# Substitutions in a nanobody directed at an IS200-like transposase domain protein

The target was a transposase IS200-like domain-containing protein from the PVC group. Its site comprised a strand spanning the early fifties of the sequence and the helices flanking it. All structures and binding outcomes below came from prediction, not measurement.

Target sequence: MSRKPRIEYRGAVYHVMNRGDRGGKTCKDKLDYELFLSAMDEVCERTGWRLHAYVLLPNHFHWLLETPEANLVLGMKWFLGAYSQRFNARHGQRGHVFQGRYKAVVIESDSGAYFETVSTFPVLARA

Starting nanobody (VHH): DVQLVESGGGLVQAGGSLRVSCAASGRIFSRYAIGWFRQAPGKEREFVAAILWSGGFTYYADSVKGRFTISRDSAKNTVYLQMNSLKPEDTAVYYCAASRGGVAIIGYADLPYNYWGQGTQVTVSS

A model of the two together, with the target as the first chain:
């Protein structure tokens, strides 16, 4: 069985996206967004990640992410696991919160590429 | 803790320019972003522009793109918003805010921004 290996290197910049399992919500209310943001803070502290920009949607998220160390896979595993556990505990639920394969596309590390990437992020309808 | 103080607001004629400043102090990490928001009477606070504290990325709301420029003076720990071609619709209290996790664009506009200034009034006369 084969699947594409993740591209990891020092200073890589990615467009990262994942979505809820079977289209489910990953953030149901304001407190879920606070938990999500807190987990993002924690993974950045643990990994040295730099989140340049992001959008959080009820059922998926988009990040413009820089990894000064080649630790995308390690950090993503921790983040998705930690948030899923906290989400499930809060809502009295079990099982997967996210679909099994997040997307991570390498982009050029310059402001033009960053702007182009962020311009593709979906805009939330309303709070 | 991050502390933010805005200055430079005032009255300006339509078509004119004005620069507002946000002086930042405290522990500011390179992953933080500084953003400008504005709130007109009777309206919700809206995102205007943001810049990474590191200086590597800027982002603008569509309504101000091409007219406003956000920049950072690292020596002064100050973020500027240069506002050109001002319209009466730009009249608002302008707030500086800091996000610990980069430039954030979400439906709860204030939520990702942990630190806020008190605001500076900008009035654009027709």
């Amino acid at each position: 069985m084969s699947r594409k290996p993740r591209i990891e290197y020092r200073g890589a910049v990615y467009h990262v996206m994942n979505r809820g399992d079977r289209g489910g919500k990953t953030c149901k209310d304001k407190l879920d967004y606070e938990l999500f943001l807190s987990a993002m803070d924690e993974v950045c502290e643990r990994t040295g990640w730099r989140l340049h920009a992001y959008v959080l949607l009820p059922n998926h998220f988009h990040w413009l992410l820089e990894t000064p160390e080649a630790n995308l896979v390690l950090g993503m595993k921790w983040f998705l696991g930690a948030y899923s556990q906290r989400f499930n505990a809060r809502h009295g639920q079990r099982g997967h919160v996210f679909q099994g394969r997040y997307k991570a596309v390498v982009i050029e590390s310059d402001s033009g590429a960053y702007f182009e990437t962020v311009s593709t992020f979906p805009v939330l309808a309303r709070a | 803790d991050v502390q933010l103080v805005e200055s430079g607001g005032g009255l300006v004629q339509a078509g004119g320019s004005l620069r507002v400043s946000c002086a930042a102090s405290g522990r500011i990490f390179s992953r933080y972003a500084i953003g400008w928001f504005r709130q007109a009477p009777g309206k919700e606070r809206e995102f205007v522009a943001a810049i990474l504290w590191s200086g590597g990325f800027t982002y603008y709301a569509d309504s101000v793109k091409g007219r406003f420029t956000i920049s950072r003076d690292s020596a002064k720990n100050t973020v500027y918003l240069q506002m050109n071609s001002l319209k009466p619709e730009d009249t608002a209290v302008y707030y500086c805010a800091a996000s610990r996790g980069g430039v954030a664009i979400i439906g709860y506009a204030d939520l990702p921004y942990n630190y806020w200034g008190q605001g500076t009034q900008v009035t654009v006369s027709s």

Residues were numbered sequentially along each chain, without an antibody numbering scheme. In the starting model, CDR3 residues V103 and I105 hydrogen-bonded to the target strand, backbone to backbone, while Y108, L111 and P112 rested on a target helix. Each candidate was built on, and compared with, the best design so far, termed the incumbent.

## 1. Y108T/L111W

Y108T/L111W was predicted to render the binder far less potent than the incumbent. These CDR3 residues had both covered target K30 and Y33, with L111 also reaching E34 and L37. The candidate yielded no reliable pose, and neither substitution could be blamed individually.

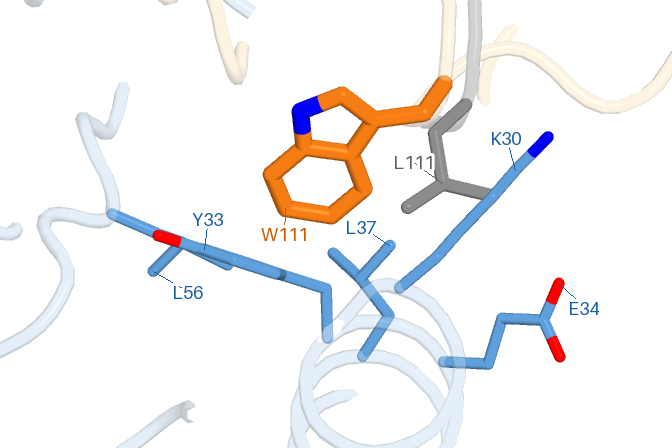
L111W laid onto the earlier pose near target K30, Y33, E34 and L37, with the old side chain gray, the new orange and target residues blue. Dashes in these pictures mark polar contacts in a single prediction; the description keeps to bonds found in a majority of the models.

## 2. F57M

After F57M, the modelled binder held the target about as tightly as the incumbent did. In a shifted pose, this CDR2 residue kept its contact with target V118 and exchanged A53 and Y114 for F115. Methionine apparently supplied enough nonpolar surface to replace the ring, but the starting design was retained.

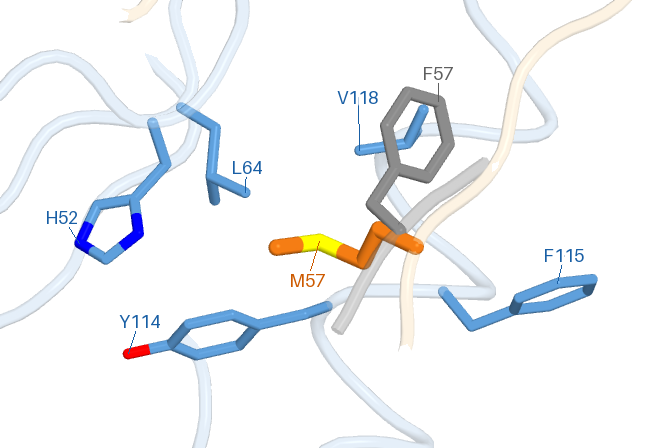
F57M near target Y114, F115 and V118, with the old binder laid onto the new pose.

## 3. A104I/Y108V

With A104I/Y108V, the target was expected to find the binder a much looser partner. In CDR3, A104 had lain against target Y54, and Y108 against K30 and Y33. No dependable pose emerged to distinguish crowding by isoleucine from loss of the aromatic ring.

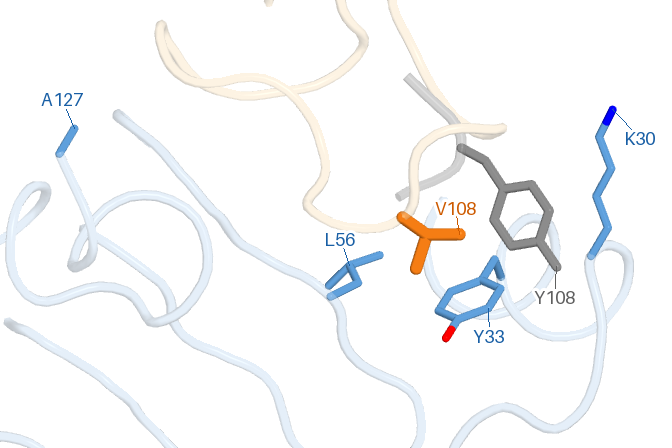
Y108V with target K30, Y33 and L56.

## 4. G101S

G101S was predicted to make the binder more potent. The CDR3 glycine had only grazed target L51 and Y54, whereas serine packed against Y54, perhaps filling a small gap. Binder R31 also gained contact with target R50, and binder Y59 moved from target V118 to P122. This candidate became the incumbent.

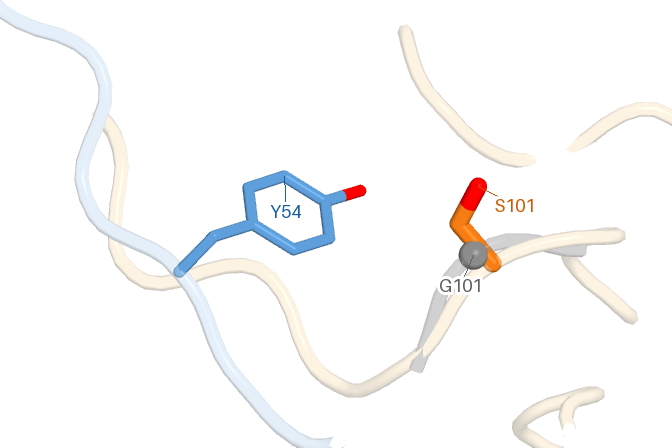
G101S beside target Y54.

## 5. V103I

After V103I, the computed grip on the target was essentially unchanged. Both residues formed backbone hydrogen bonds with target H52 and Y54, so the extra carbon seemed to be tolerated without contributing. The substitution was not kept.

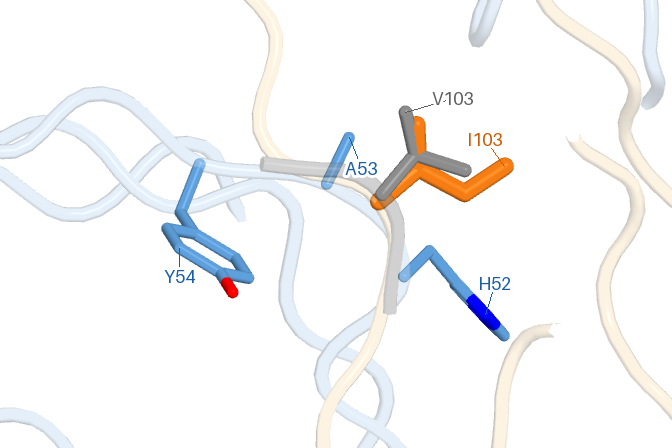
V103I alongside target H52, A53 and Y54.

## 6. L52S/S101G

With L52S/S101G, the target was predicted to find the binder a far tighter partner. Both positions lost packing, CDR2 residue 52 against target H52 and residue 101 against target Y54. However, binder S30 gained a backbone hydrogen bond to target R50, while binder W53 packed on R50 and hydrogen-bonded to the backbone of target L51.

Because S101G undid the earlier substitution, this new incumbent differed from the start by L52S alone, which isolated its benefit. The smaller serine plausibly let CDR1 and CDR2 settle against the strand.

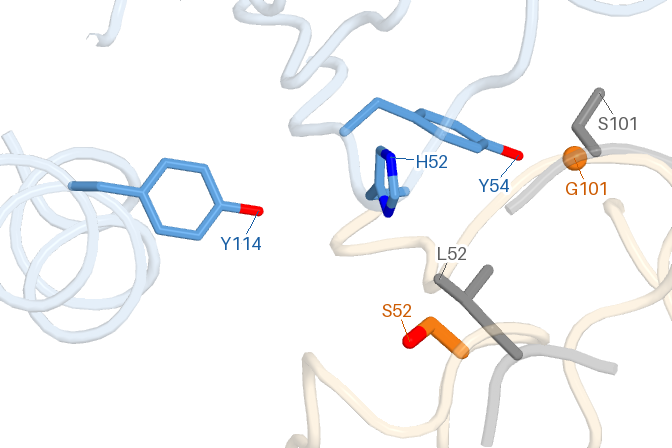
L52S and S101G with target H52, Y54 and Y114.

## 7. Y108S/L111W

Y108S/L111W greatly reduced predicted potency. In a shifted pose, S108 no longer covered target K30 and Y33, and W111 met Y33 and L56 but left K30, E34 and L37. Binder S30 and W53 lost their hydrogen bonds. Tryptophan evidently did not restore the helix coverage of the original pair.

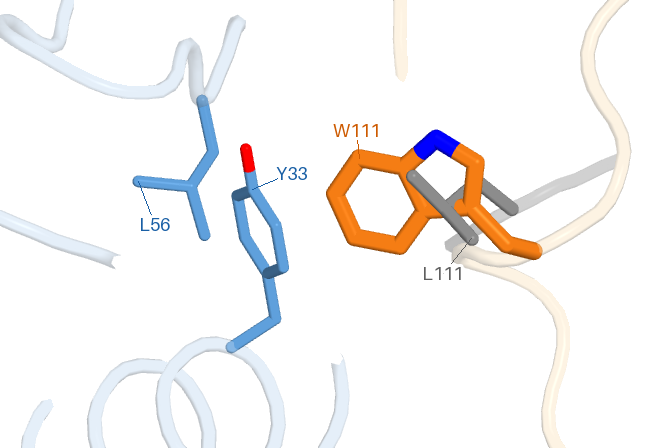
L111W near target Y33 and L56, with the old binder laid onto the new pose.

## 8. I105R/Y108F

After I105R/Y108F, the modelled binder held on far more loosely, in a different pose. I105 had hydrogen-bonded to the backbone of target Y54 and L56 and packed against V55, P122 and A125. Arginine instead lay near the like-charged target R126, and F108 made no stable contact. A charge probably suited that nonpolar patch poorly, although the missing tyrosine hydroxyl may also have mattered.

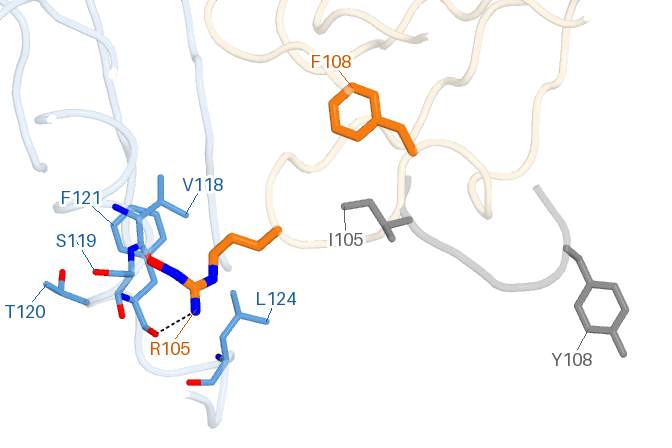
I105R and Y108F with target V118, F121 and L124, the old binder laid onto the new pose.

## 9. S54R/L111I

S54R/L111I gave the target a much looser predicted partner. The CDR2 serine had only brushed target H52; arginine packed there and formed a salt bridge with E66, but approached the positive R50. I111 lost target Y33, and the hydrogen bonds of binder S30 and W53 disappeared. Repulsion, poorer helix packing or both may have outweighed the salt bridge.

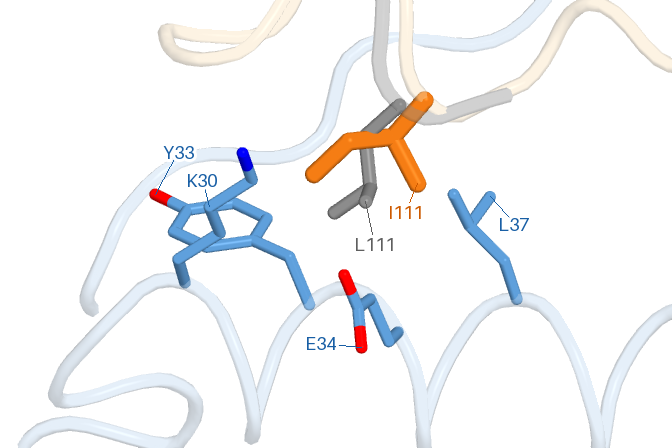
L111I with target K30, Y33, E34 and L37.

## 10. G102T/Y108L

G102T/Y108L was expected to leave the binder far less potent. Like the CDR3 glycine before it, T102 only skimmed the target strand, while L108 failed to keep the contacts with target K30 and Y33. The pose shifted, suggesting that leucine could not replace tyrosine or that the loop needed glycine's flexibility.

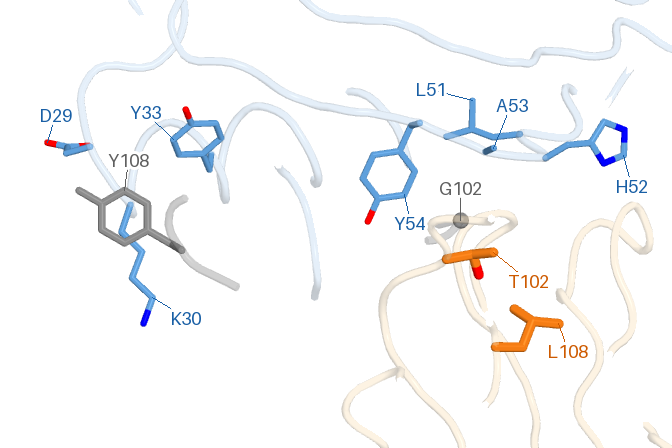
G102T and Y108L with target K30, Y33 and L51 to Y54.

## 11. S52T/R100Y

After S52T/R100Y, the predicted hold was much weaker. T52, like serine, scarcely met target H52, while Y100 gave up the CDR3 salt bridge to target E45 and found no lasting contact. Binder S30 and W53 lost their hydrogen bonds. Either the missing charge or renewed bulk at position 52 could have been responsible.

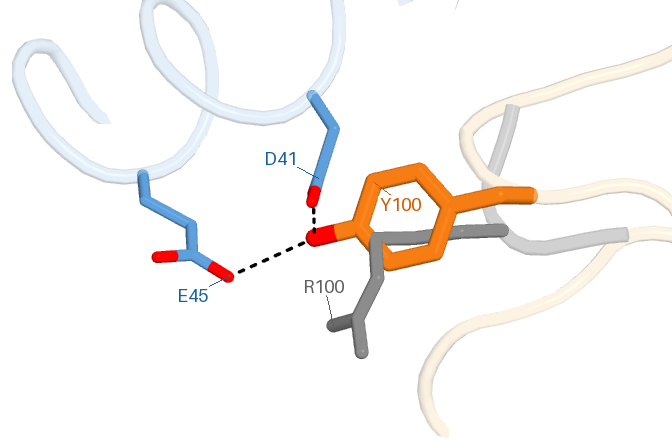
R100Y near target D41 and E45.

## 12. G55L/P112G

With G55L/P112G, the target was expected to find a far looser partner. L55 gave CDR2 new packing on target H52 and Y114, whereas G112 largely surrendered proline's contact with target L37. The pose shifted and binder S30 and W53 lost their hold on target R50. Added bulk may have displaced CDR2, or glycine may have slackened CDR3.

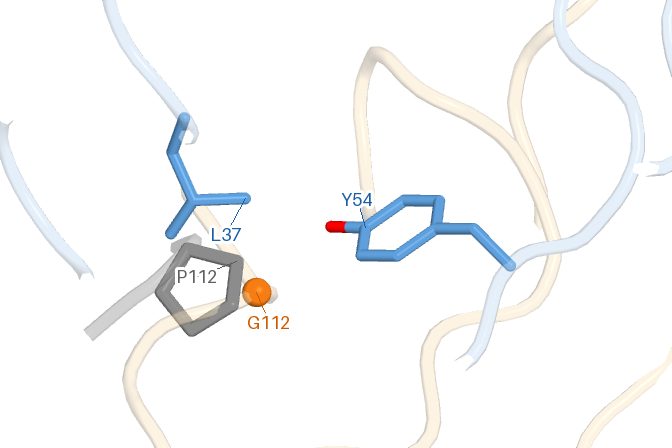
P112G with target L37 and Y54.

## 13. V103M/I105Y

V103M/I105Y sharply lowered predicted potency. Both residues kept their backbone hydrogen bonds to the strand, but Y105 contacted target V123 in place of V55, P122 and A125. Binder F57 also left target A53 and F121. Strand pairing alone thus seemed insufficient when larger side chains altered the surrounding packing.

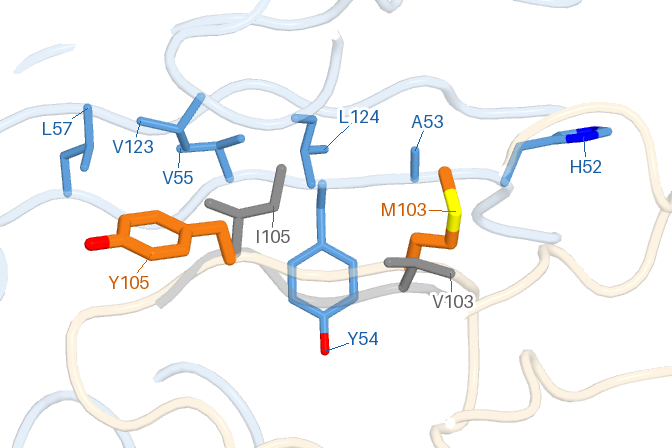
V103M and I105Y with target H52 to V55, V123 and L124.

## 14. Y108E

After Y108E, the binder was predicted to hold on far more loosely, and no credible pose was found. This candidate isolated position 108. Although glutamate might have paired with target K30, it apparently could not replace an aromatic ring lying against that lysine and Y33.

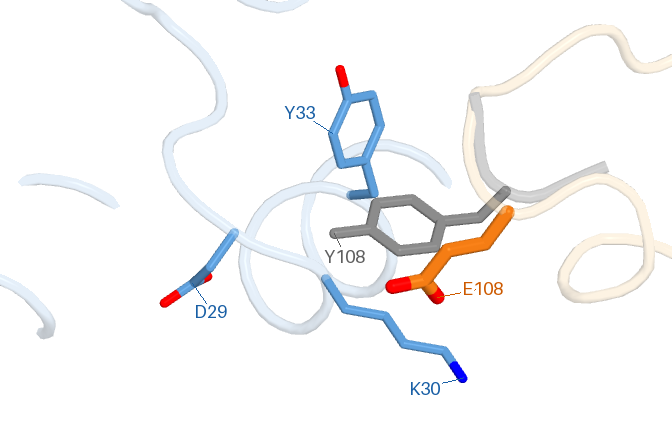
Y108E laid onto the earlier pose near target D29, K30 and Y33.

## 15. Y59F/L111V

Y59F/L111V made the binder a much looser partner in the model. In CDR2, F59 contacted target V118 instead of P122, while V111 retained only K30, losing Y33, E34 and L37. Valine was probably too short to span the helix face, though its effect was not separated from that of Y59F.

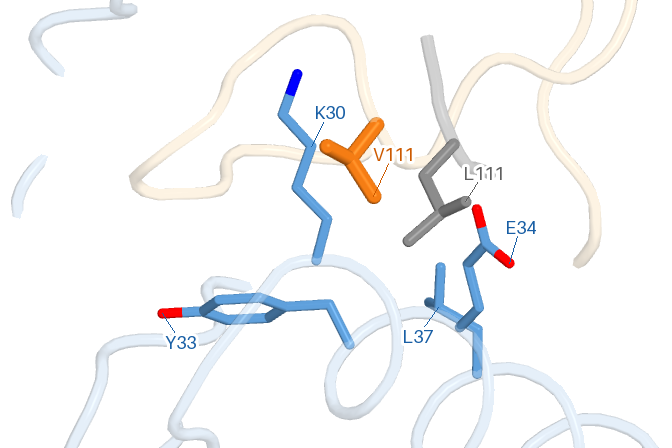
L111V with target K30, Y33, E34 and L37.

## 16. V103F

V103F was predicted to render the binder far less potent. Phenylalanine preserved the backbone bonds to target H52 and Y54 and added packing on A53. However, binder F57 lost target A53 and F121, and binder S30 lost its bond to target R50. The ring probably crowded a space that accommodated valine and, earlier, isoleucine.

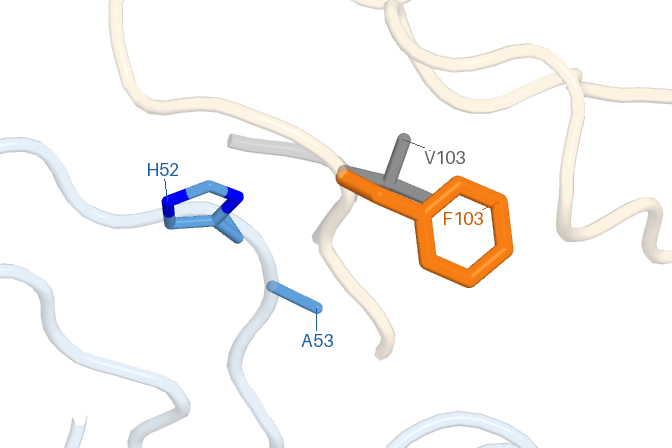
V103F beside target H52 and A53.

## 17. F57S

After F57S, the modelled binder held on more loosely than the incumbent. Phenylalanine had packed against target A53, V118 and F121, whereas serine made only glancing contacts, and binder S30 and W53 lost their hydrogen bonds. Given the earlier tolerance of methionine, this position appeared to need nonpolar bulk more than aromaticity.

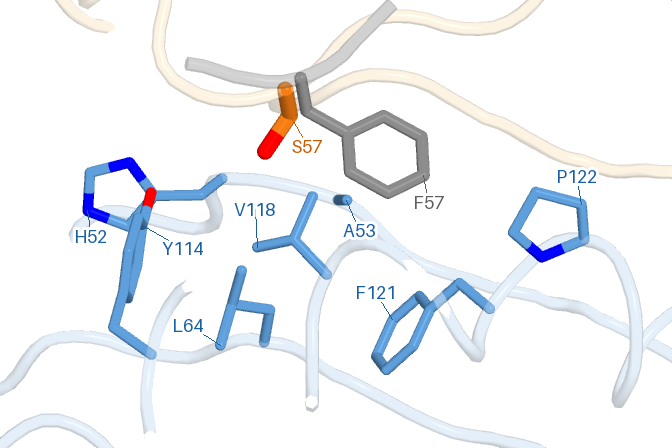
F57S with target H52, A53, V118 and F121.

## The resulting design and the target's preferences

The best design was candidate 6, which carried only L52S. It had a confidently modelled interface and was predicted to bind far better than the start.

Final sequence: DVQLVESGGGLVQAGGSLRVSCAASGRIFSRYAIGWFRQAPGKEREFVAAISWSGGFTYYADSVKGRFTISRDSAKNTVYLQMNSLKPEDTAVYYCAASRGGVAIIGYADLPYNYWGQGTQVTVSS

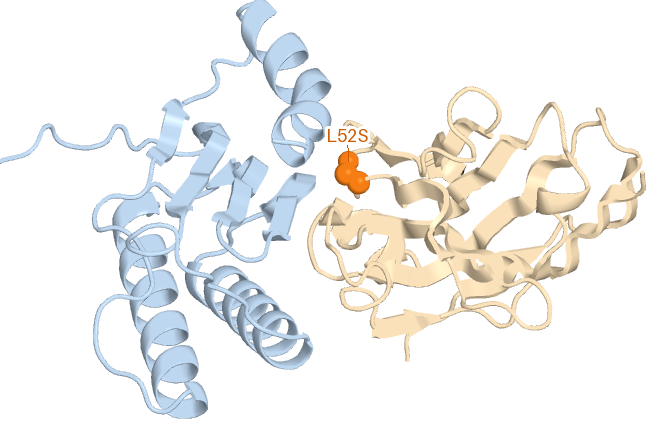
The final complex, with the target pale blue, the binder pale orange and the side chain differing from the start as orange spheres.

The predictions favored a CDR3 paired with the backbone of target H52, Y54 and L56, using valine or isoleucine at binder position 103 and isoleucine at 105. They favored a small serine at binder position 52, with S30 and W53 engaging target R50 and L51, and a large nonpolar residue at binder position 57 against target V118. Binder Y108, L111 and P112 covered the target helix from K30 to L37, and binder R100 and D62 formed salt bridges with target E45 and R126, respectively.

The clearest substitutions to avoid were Y108E, V103F and F57S. Every candidate that replaced Y108, L111 or I105 fared far worse in prediction, although nearly all carried a second substitution. New contacts generally did not pay when existing packing or hydrogen bonds were lost with them.